Substitutions in a minibinder against a Eubacteriales UBC core domain-containing protein

The starting design is a 92-residue minibinder that lays its first and fourth helices, together with the long loop preceding helix 4, against a UBC core domain-containing protein from Eubacteriales. All structures, and every verdict on whether binding rises, falls or holds, are computed rather than measured.

Target sequence: MARKFLKPRALTLTQQEMNLKKTYGELIKSCLISKGELKCIMHLQPSLESQIYTIKITYKYTDKFPKVWLLFPNLEKVKGKYPHHKYEFDSMGHPRLCVYFPGYREWNPTMDIALSFVPWIITWLNTYEYWIITGKWSYDESPRAISRKDL

Starting design: SVKERAKSLLARYYQAAKTPEERQRLVEVMQEFDPDFDADEFRREVALVERGEINDEALQAPPGFKLEDEETFEFFLRRFAETIEVLQKQLQ

In silico complex, binder last:
């Protein structure tokens, strides 16, 4: 038996999967672990007047933070531009959403994705809808600074 | 539960609001939804999180999220109430 060092421990991928399923139930469309990676597809409706969004959360046990991708609908443009608060598109054209700035150390592996990251996705979606309506974004303007710490 | 999700969203908008009056209006929306909500305890918990004295993931706010003017605040205040209603319908 290896002696355990007494520090806060990262949640396992199984614990994260369980917590997501317990917290969001029927909103989860798929949630599984394969080859050391948690993939969770869920539907979110940020407000009564919102359309339903399909998002995918990915998280490897070696990652410092989870990632989220918008699977549906396609992002809209305002004045011919996408919102600055996204990262790259994947090979299928799904944008990765900037719901967390890793340089601020706001998320760590001891945190529960269901209780922290998913509410941040909901906040991002409400901010996105406000931006479509008004052109205003409720976050600071420097999402590009995040690449120094993410990569 | 819906109450836990609503509290988490409240914490995010509360920390993003600029004035004590705006923060109080957000708390009042929560109290209409949950009459047993302990607003004084919530304020103490959020203050500890803001000072970095505790790490409570349910109460953490995204960095740089701000409700900078009255129009923006009013939109998110309404959306907070509507999100609670959606969560109630979806998580039943």
């Amino acid at each position: 038996m290896a002696r355990k060092f007494l520090k806060p421990r990262a949640l396992t991928l199984t614990q994260q999967e369980m917590n997501l399923k317990k917290t969001y139930g029927e909103l989860i469309k798929s949630c599984l672990i394969s080859k050391g990676e948690l993939k969770c597809i869920m539907h979110l409706q940020p407000s009564l007047e919102s359309q339903i969004y399909t998002i995918k959360i990915t998280y490897k046990y070696t990652d410092k933070f989870p990632k989220v991708w918008l699977l549906f609908p396609n992002l809209e443009k305002v004045k011919g531009k996408y919102p600055h608060h996204k990262y790259e598109f994947d090979s299928m054209g799904h944008p990765r959403l900037c719901v967390y700035f890793p340089g601020y150390r706001e998320w760590n592996p001891t945190m529960d994705i269901a209780l922290s990251f998913v509410p941040w996705i909901i906040t991002w979606l409400n901010t996105y809808e406000y931006w479509i309506i008004t052109g205003k974004w409720s976050y600071d303007e420097s999402p590009r600074a995040i690449s120094r710490k993410d990569l | 539960s819906v109450k836990e999700r609503a509290k988490s969203l409240l914490a995010r908008y509360y920390q993003a609001a600029k004035t004590p009056e705006e923060r109080q209006r957000l708390v009042e929306v929560m109290q209409e939804f949950d009459p047993d909500f302990d607003a004084d305890e919530f304020r103490r918990e959020v203050a500890l999180v803001e000072r970095g004295e505790i790490n409570d993931e349910a109460l953490q706010a995204p960095p740089g999220f701000k409700l900078e003017d009255e129009e923006t605040f009013e939109f998110f205040l309404r959306r907070f109430a509507e999100t609670i209603e959606v969560l109630q319908k979806q998580l039943q």

Binder helix 1 lies near target P119 and W120, and the loop runs along target S138 to D140. Helix 4 spans the target helix bearing N126 and Y130 and the target loop from Q45 to E49. Each variant is made from the best design so far and compared with it.

1. R79T replaces a helix 4 arginine that hydrogen-bonds to target S47 and N126 and forms a salt bridge with target E129. The change decreases predicted affinity and is dropped. Threonine only rests against target S47, and is probably too short to reach the other partners.

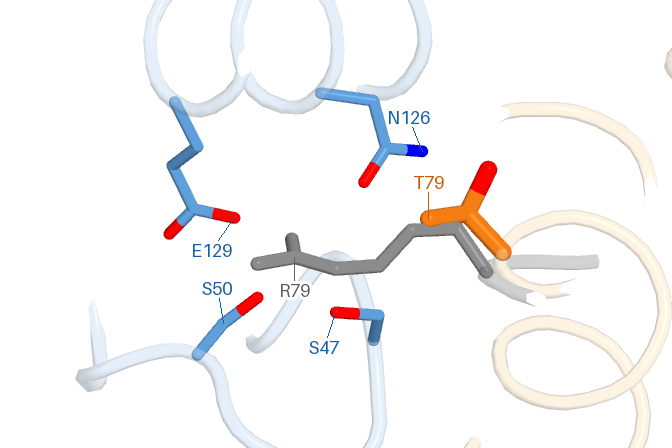
Close-up of R79T, with the old side chain in gray, the new one in orange and target S47, S50, N126 and E129 in blue. In every panel, a dashed line is a polar contact in that particular model; the text counts only contacts that most of the models share.

2. P63Y and K89R alter a loop proline lying against target Y104 and E106 and a helix 4 lysine grazing target L48. Together they push predicted binding upward, and both are carried forward. Y63 meets target F101, while R89 settles against target L48. Aromatic packing and fuller contact by the arginine are both plausible reasons, but their contributions cannot be separated.

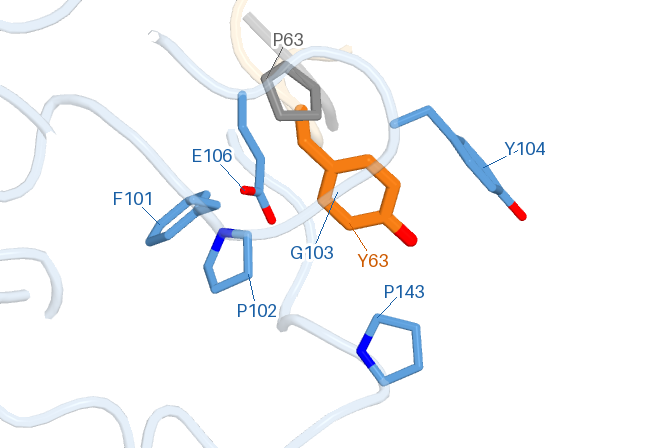
P63Y with target F101, Y104 and E106.

3. N55T changes a loop asparagine that only brushes target N108. If it were made, binding is predicted to be essentially untouched, and it is not kept. Threonine finds no lasting partner, suggesting that this position contributes little.

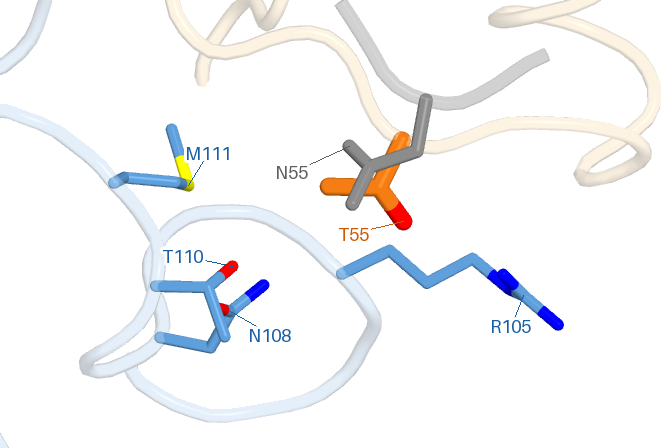
N55T with target R105, N108, T110 and M111.

4. F76L replaces a helix 4 phenylalanine seated among target N126, T127, Y130 and S138. Carrying it, the binder is predicted to be far weaker than the best design so far, so F76 stays. Leucine retains only target N126, and other contacts lapse, including that of binder P62 with target Y139. The broad, flat ring probably fills a space that leucine cannot.

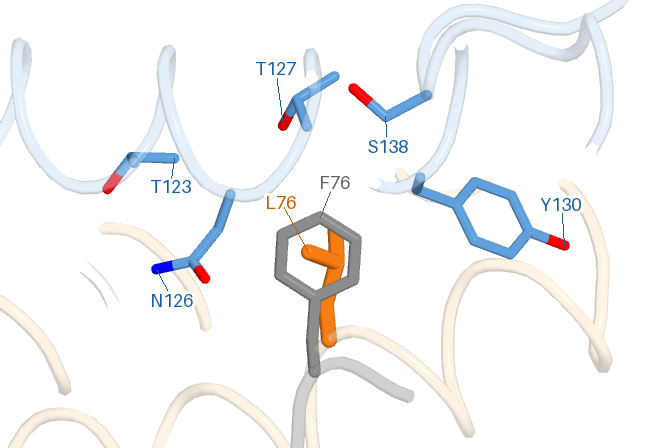
F76L with target N126, T127, Y130 and S138.

5. I54D and R79H change a loop isoleucine touching target R3 and the arginine that now bonds to target S47, S50, N126 and E129. For predicted binding, the pair is strongly detrimental and is discarded. The variant cannot be placed reliably on the target, so its contacts are unknown. Histidine, like threonine, lacks arginine's reach and dependable positive charge, although the new aspartate may share the blame.

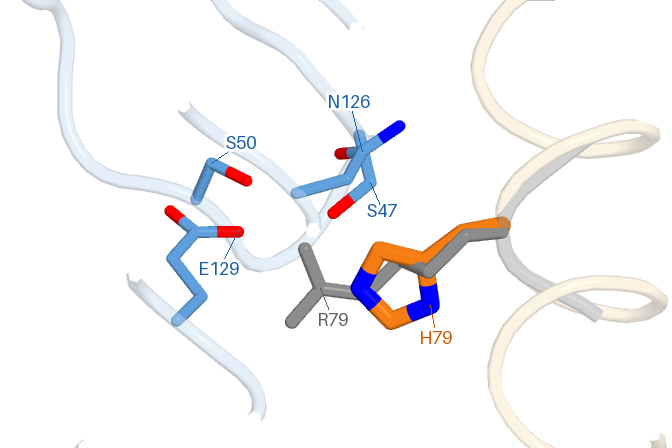
R79H with target S47, S50, N126 and E129.

6. V86S replaces a helix 4 valine nestled against target Q45, S47 and L48. The substitution lowers computed affinity, and valine stays. Serine still touches target S47 and L48 and adds a hydrogen bond to the backbone of target Q45. That bond apparently does not repay the loss of nonpolar bulk.

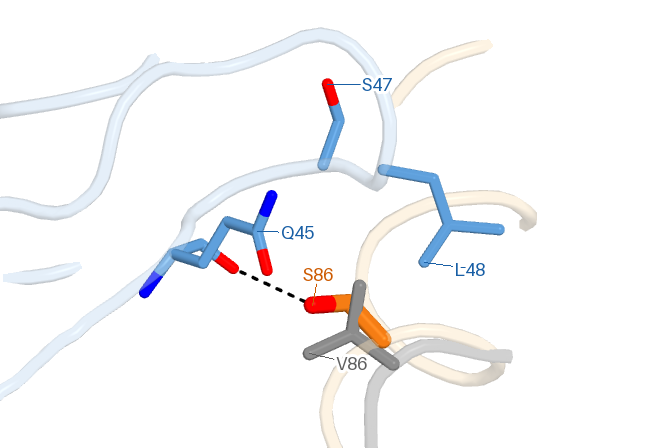
V86S with target Q45, S47 and L48.

7. S8A removes a helix 1 hydroxyl that hydrogen-bonds to the backbone of target L115. Predicted binding hardly moves, and the substitution is not kept. Alanine rests on target P119 instead, so a small nonpolar contact may offset the lost bond.

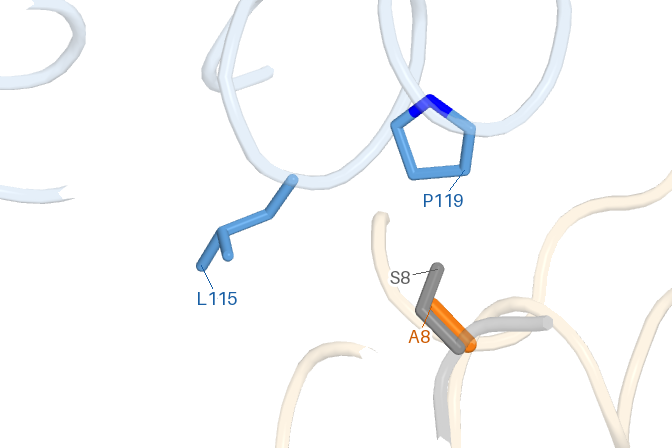
S8A with target L115 and P119.

8. T72V changes a helix 4 threonine that lies against target Y130 and hydrogen-bonds to it through both side chain and backbone. If it were made, binding would be expected to suffer, so T72 stays. Valine touches target Y130 and S138 but makes neither bond, and binder P62, F65 and F76 lose some packing. The cost may come from giving up these interactions with little in return.

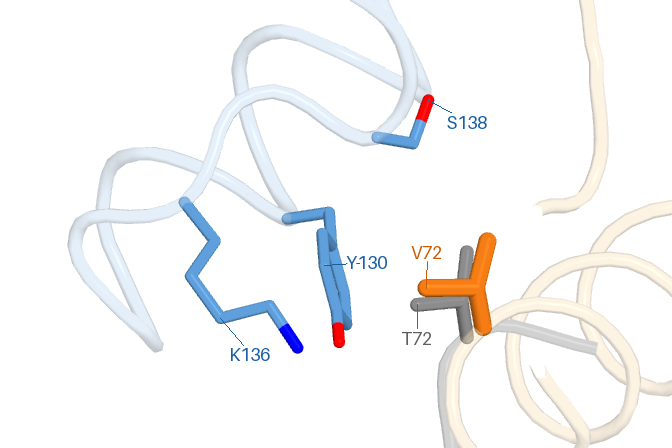
T72V with target Y130, K136 and S138.

9. L9F enlarges a helix 1 leucine that sits against target P119 and I122. With it, the binder is predicted to be stronger than the best design so far, and L9F is carried forward. Phenylalanine has the same partners and may cover this nonpolar patch more fully. Binder K66 also gains a salt bridge with target D140.

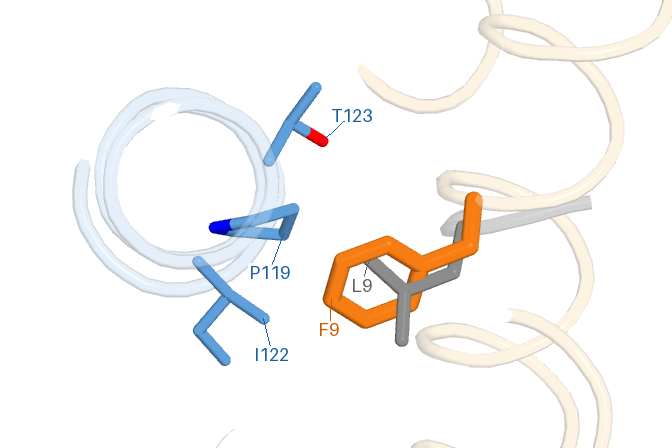
L9F with target P119, I122 and T123.

10. E71F and R89M, both in helix 4, replace a glutamate salt-bridged to target K136 and an arginine now only skimming target L48. The pair is highly detrimental to modelled binding and is dropped. No trustworthy bound arrangement emerges, so contacts cannot explain the result, and neither substitution can be singled out.

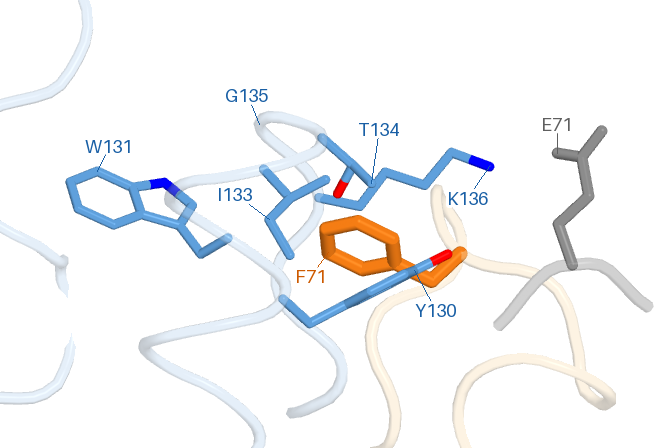
E71F, laid onto the earlier design's pose, with target Y130, T134 and K136.

11. R12I replaces a helix 1 arginine that leans on target W120. The change greatly increases predicted affinity and is carried forward. Isoleucine lies against target P119, which binder F9 also touches. A compact nonpolar side chain probably suits this hydrophobic surface better than a charge with no salt bridge, though the contacts alone do not explain the size of the gain.

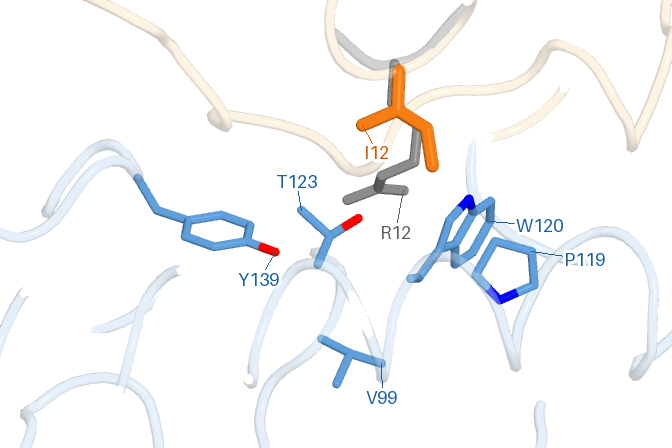
R12I with target P119, W120 and T123.

12. T72I again replaces the threonine hydrogen-bonded to target Y130. It leaves predicted binding about level and is not kept. Like valine, isoleucine loses those bonds and touches target Y130 and S138. Here the binder loop trades contacts: G64 loses its backbone bond to target D140, while E68 gains one to target S138. Such compensation, or the larger side chain, may explain why isoleucine is tolerated where valine, in an earlier design, is not.

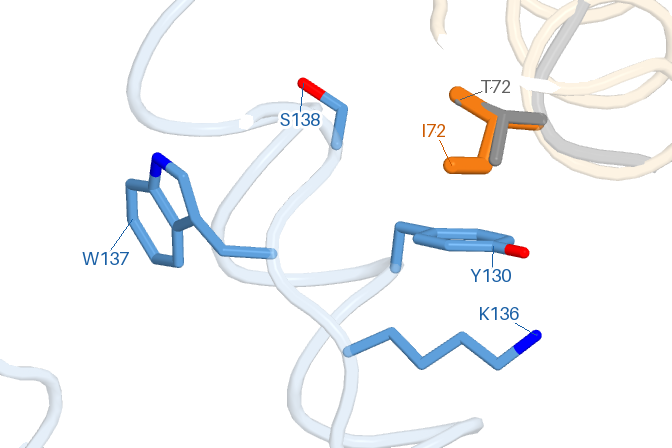
T72I with target Y130, K136, W137 and S138.

13. E82S shortens a helix 4 glutamate that hydrogen-bonds to target S47, touches target L48 and sits near the like charge of target E49. Binding would be expected to stay much the same, and E82 remains. Serine hydrogen-bonds to target E49 and the backbone of target L48, apparently an even exchange.

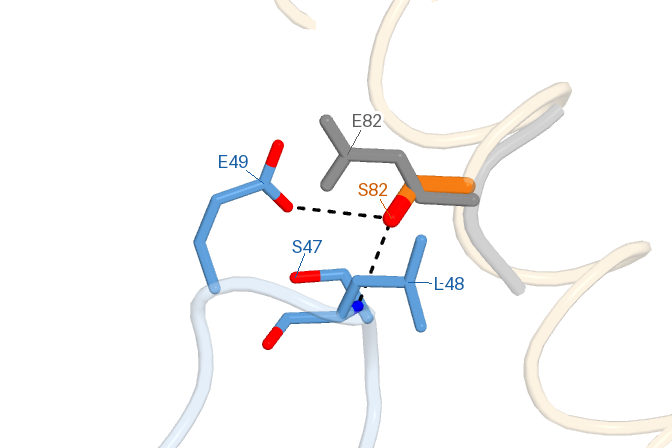
E82S with target S47, L48 and E49.

14. K66R changes a loop lysine that pairs its backbone with that of target S138 and forms a salt bridge with target D140. The variant is predicted to bind much like the best design so far and is set aside. Arginine preserves both interactions, so either positive side chain seems to serve.

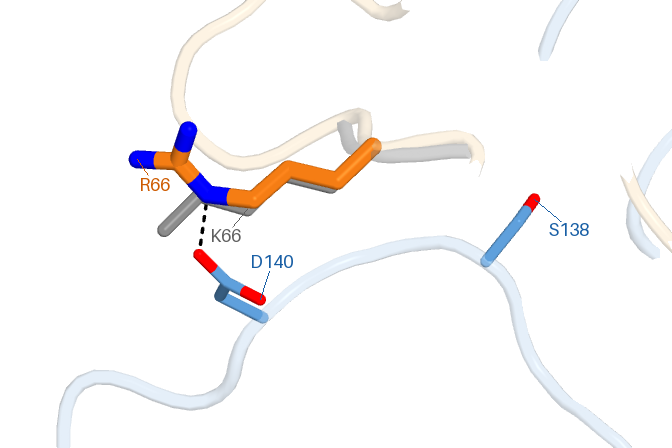
K66R with target S138 and D140.

15. E71T and E82D replace the glutamate paired with target K136 and the one beside target S47 to E49. For predicted binding, the pair is neutral and is not kept. T71 only grazes target Y130, while D82 keeps its packing but loses the hydrogen bond to target S47. Unless the effects cancel, neither that bond nor the salt bridge appears essential.

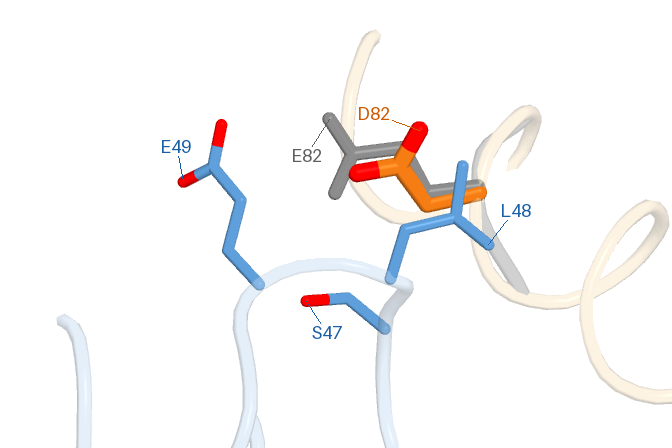
E82D with target S47, L48 and E49.

16. E82Q removes the charge from the glutamate near target E49. The change does not appreciably alter computed affinity and is not adopted. Glutamine hydrogen-bonds to target S47 and E49 and to the backbone of target L48 and E49. These bonds may merely replace ones otherwise made with water.

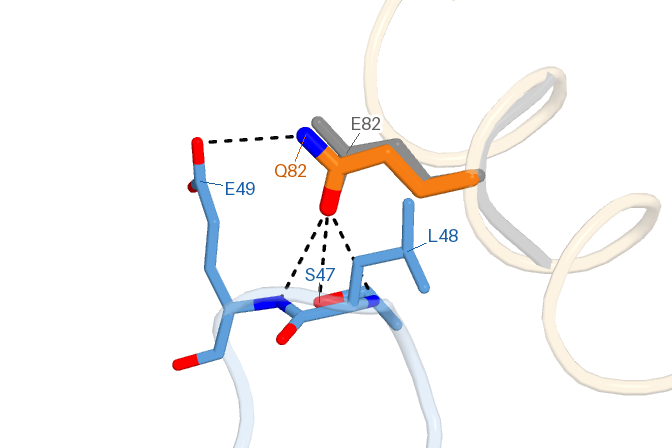
E82Q with target S47, L48 and E49.

17. Q90R replaces a glutamine at the end of helix 4 that rests on target L27. It moves predicted binding neither way, and Q90 stays. Arginine keeps the same contact and forms no salt bridge, which probably leaves its charge with little to add.

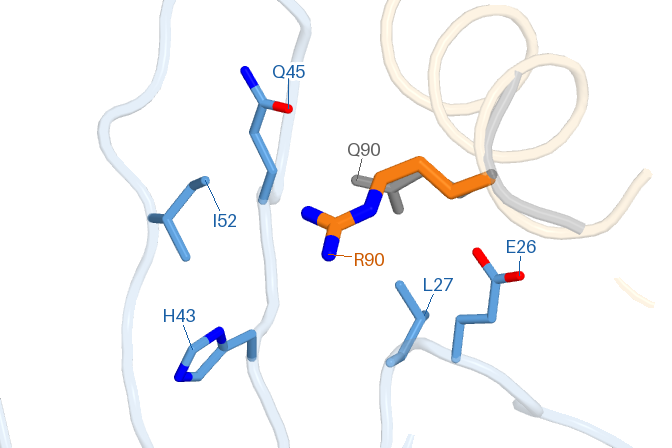
Q90R with target E26, L27 and Q45.

18. E71K and E82L reverse the charge facing target K136 and make the position beside target S47 to E49 nonpolar. If both were made, binding would be expected to hold steady, and neither is kept. K71 merely brushes target Y130, while L82 lies along target S47 to E49 and makes a backbone hydrogen bond with target L48. This further suggests that losing the salt bridge does not by itself explain variant 10.

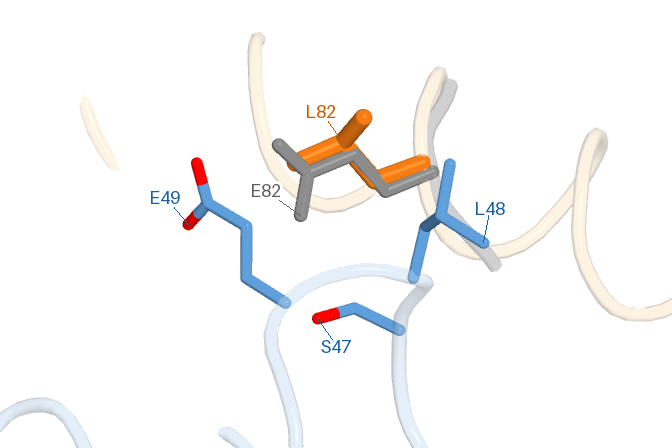
E82L with target S47, L48 and E49.

The best design overall is variant 11, which carries L9F, R12I, P63Y and K89R. Its interface is modelled with confidence, and it is predicted to bind far better than the starting design.

Final design: SVKERAKSFLAIYYQAAKTPEERQRLVEVMQEFDPDFDADEFRREVALVERGEINDEALQAPYGFKLEDEETFEFFLRRFAETIEVLQRQLQ

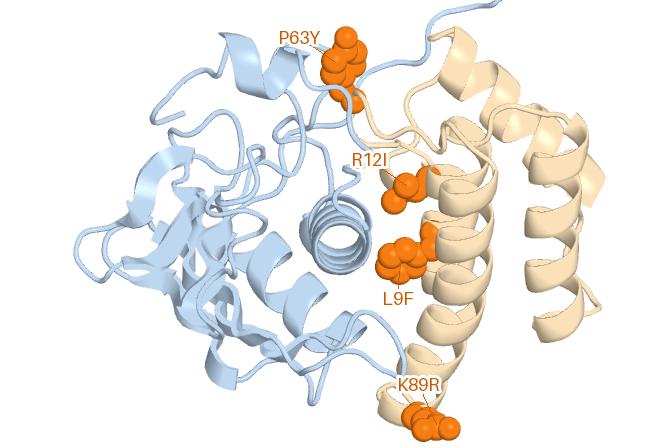
The whole final complex, with the target in pale blue, the binder in pale orange and the side chains that differ from the start as orange spheres.

The predictions favor nonpolar side chains on binder helix 1, with phenylalanine at 9 and isoleucine at 12 covering the patch around target P119. On helix 4, they favor an aromatic ring at 76 against target N126 to Y130, arginine at 79 reaching target S47, N126 and E129, and nonpolar valine at 86 beside target L48. Tyrosine at 63 and arginine at 89 are supported only as a pair. The binder loop makes backbone hydrogen bonds with target S138 and D140, and accepts lysine or arginine at 66.

Binder position 72 accepts threonine or isoleucine, and 82 tolerates varied chemistry without rewarding extra hydrogen bonds. The substitutions tried at 8, 55 and 90 make little predicted difference. The predictions argue against a smaller side chain at 76 or 79, serine at 86, valine at 72, and the combinations I54D with R79H and E71F with R89M.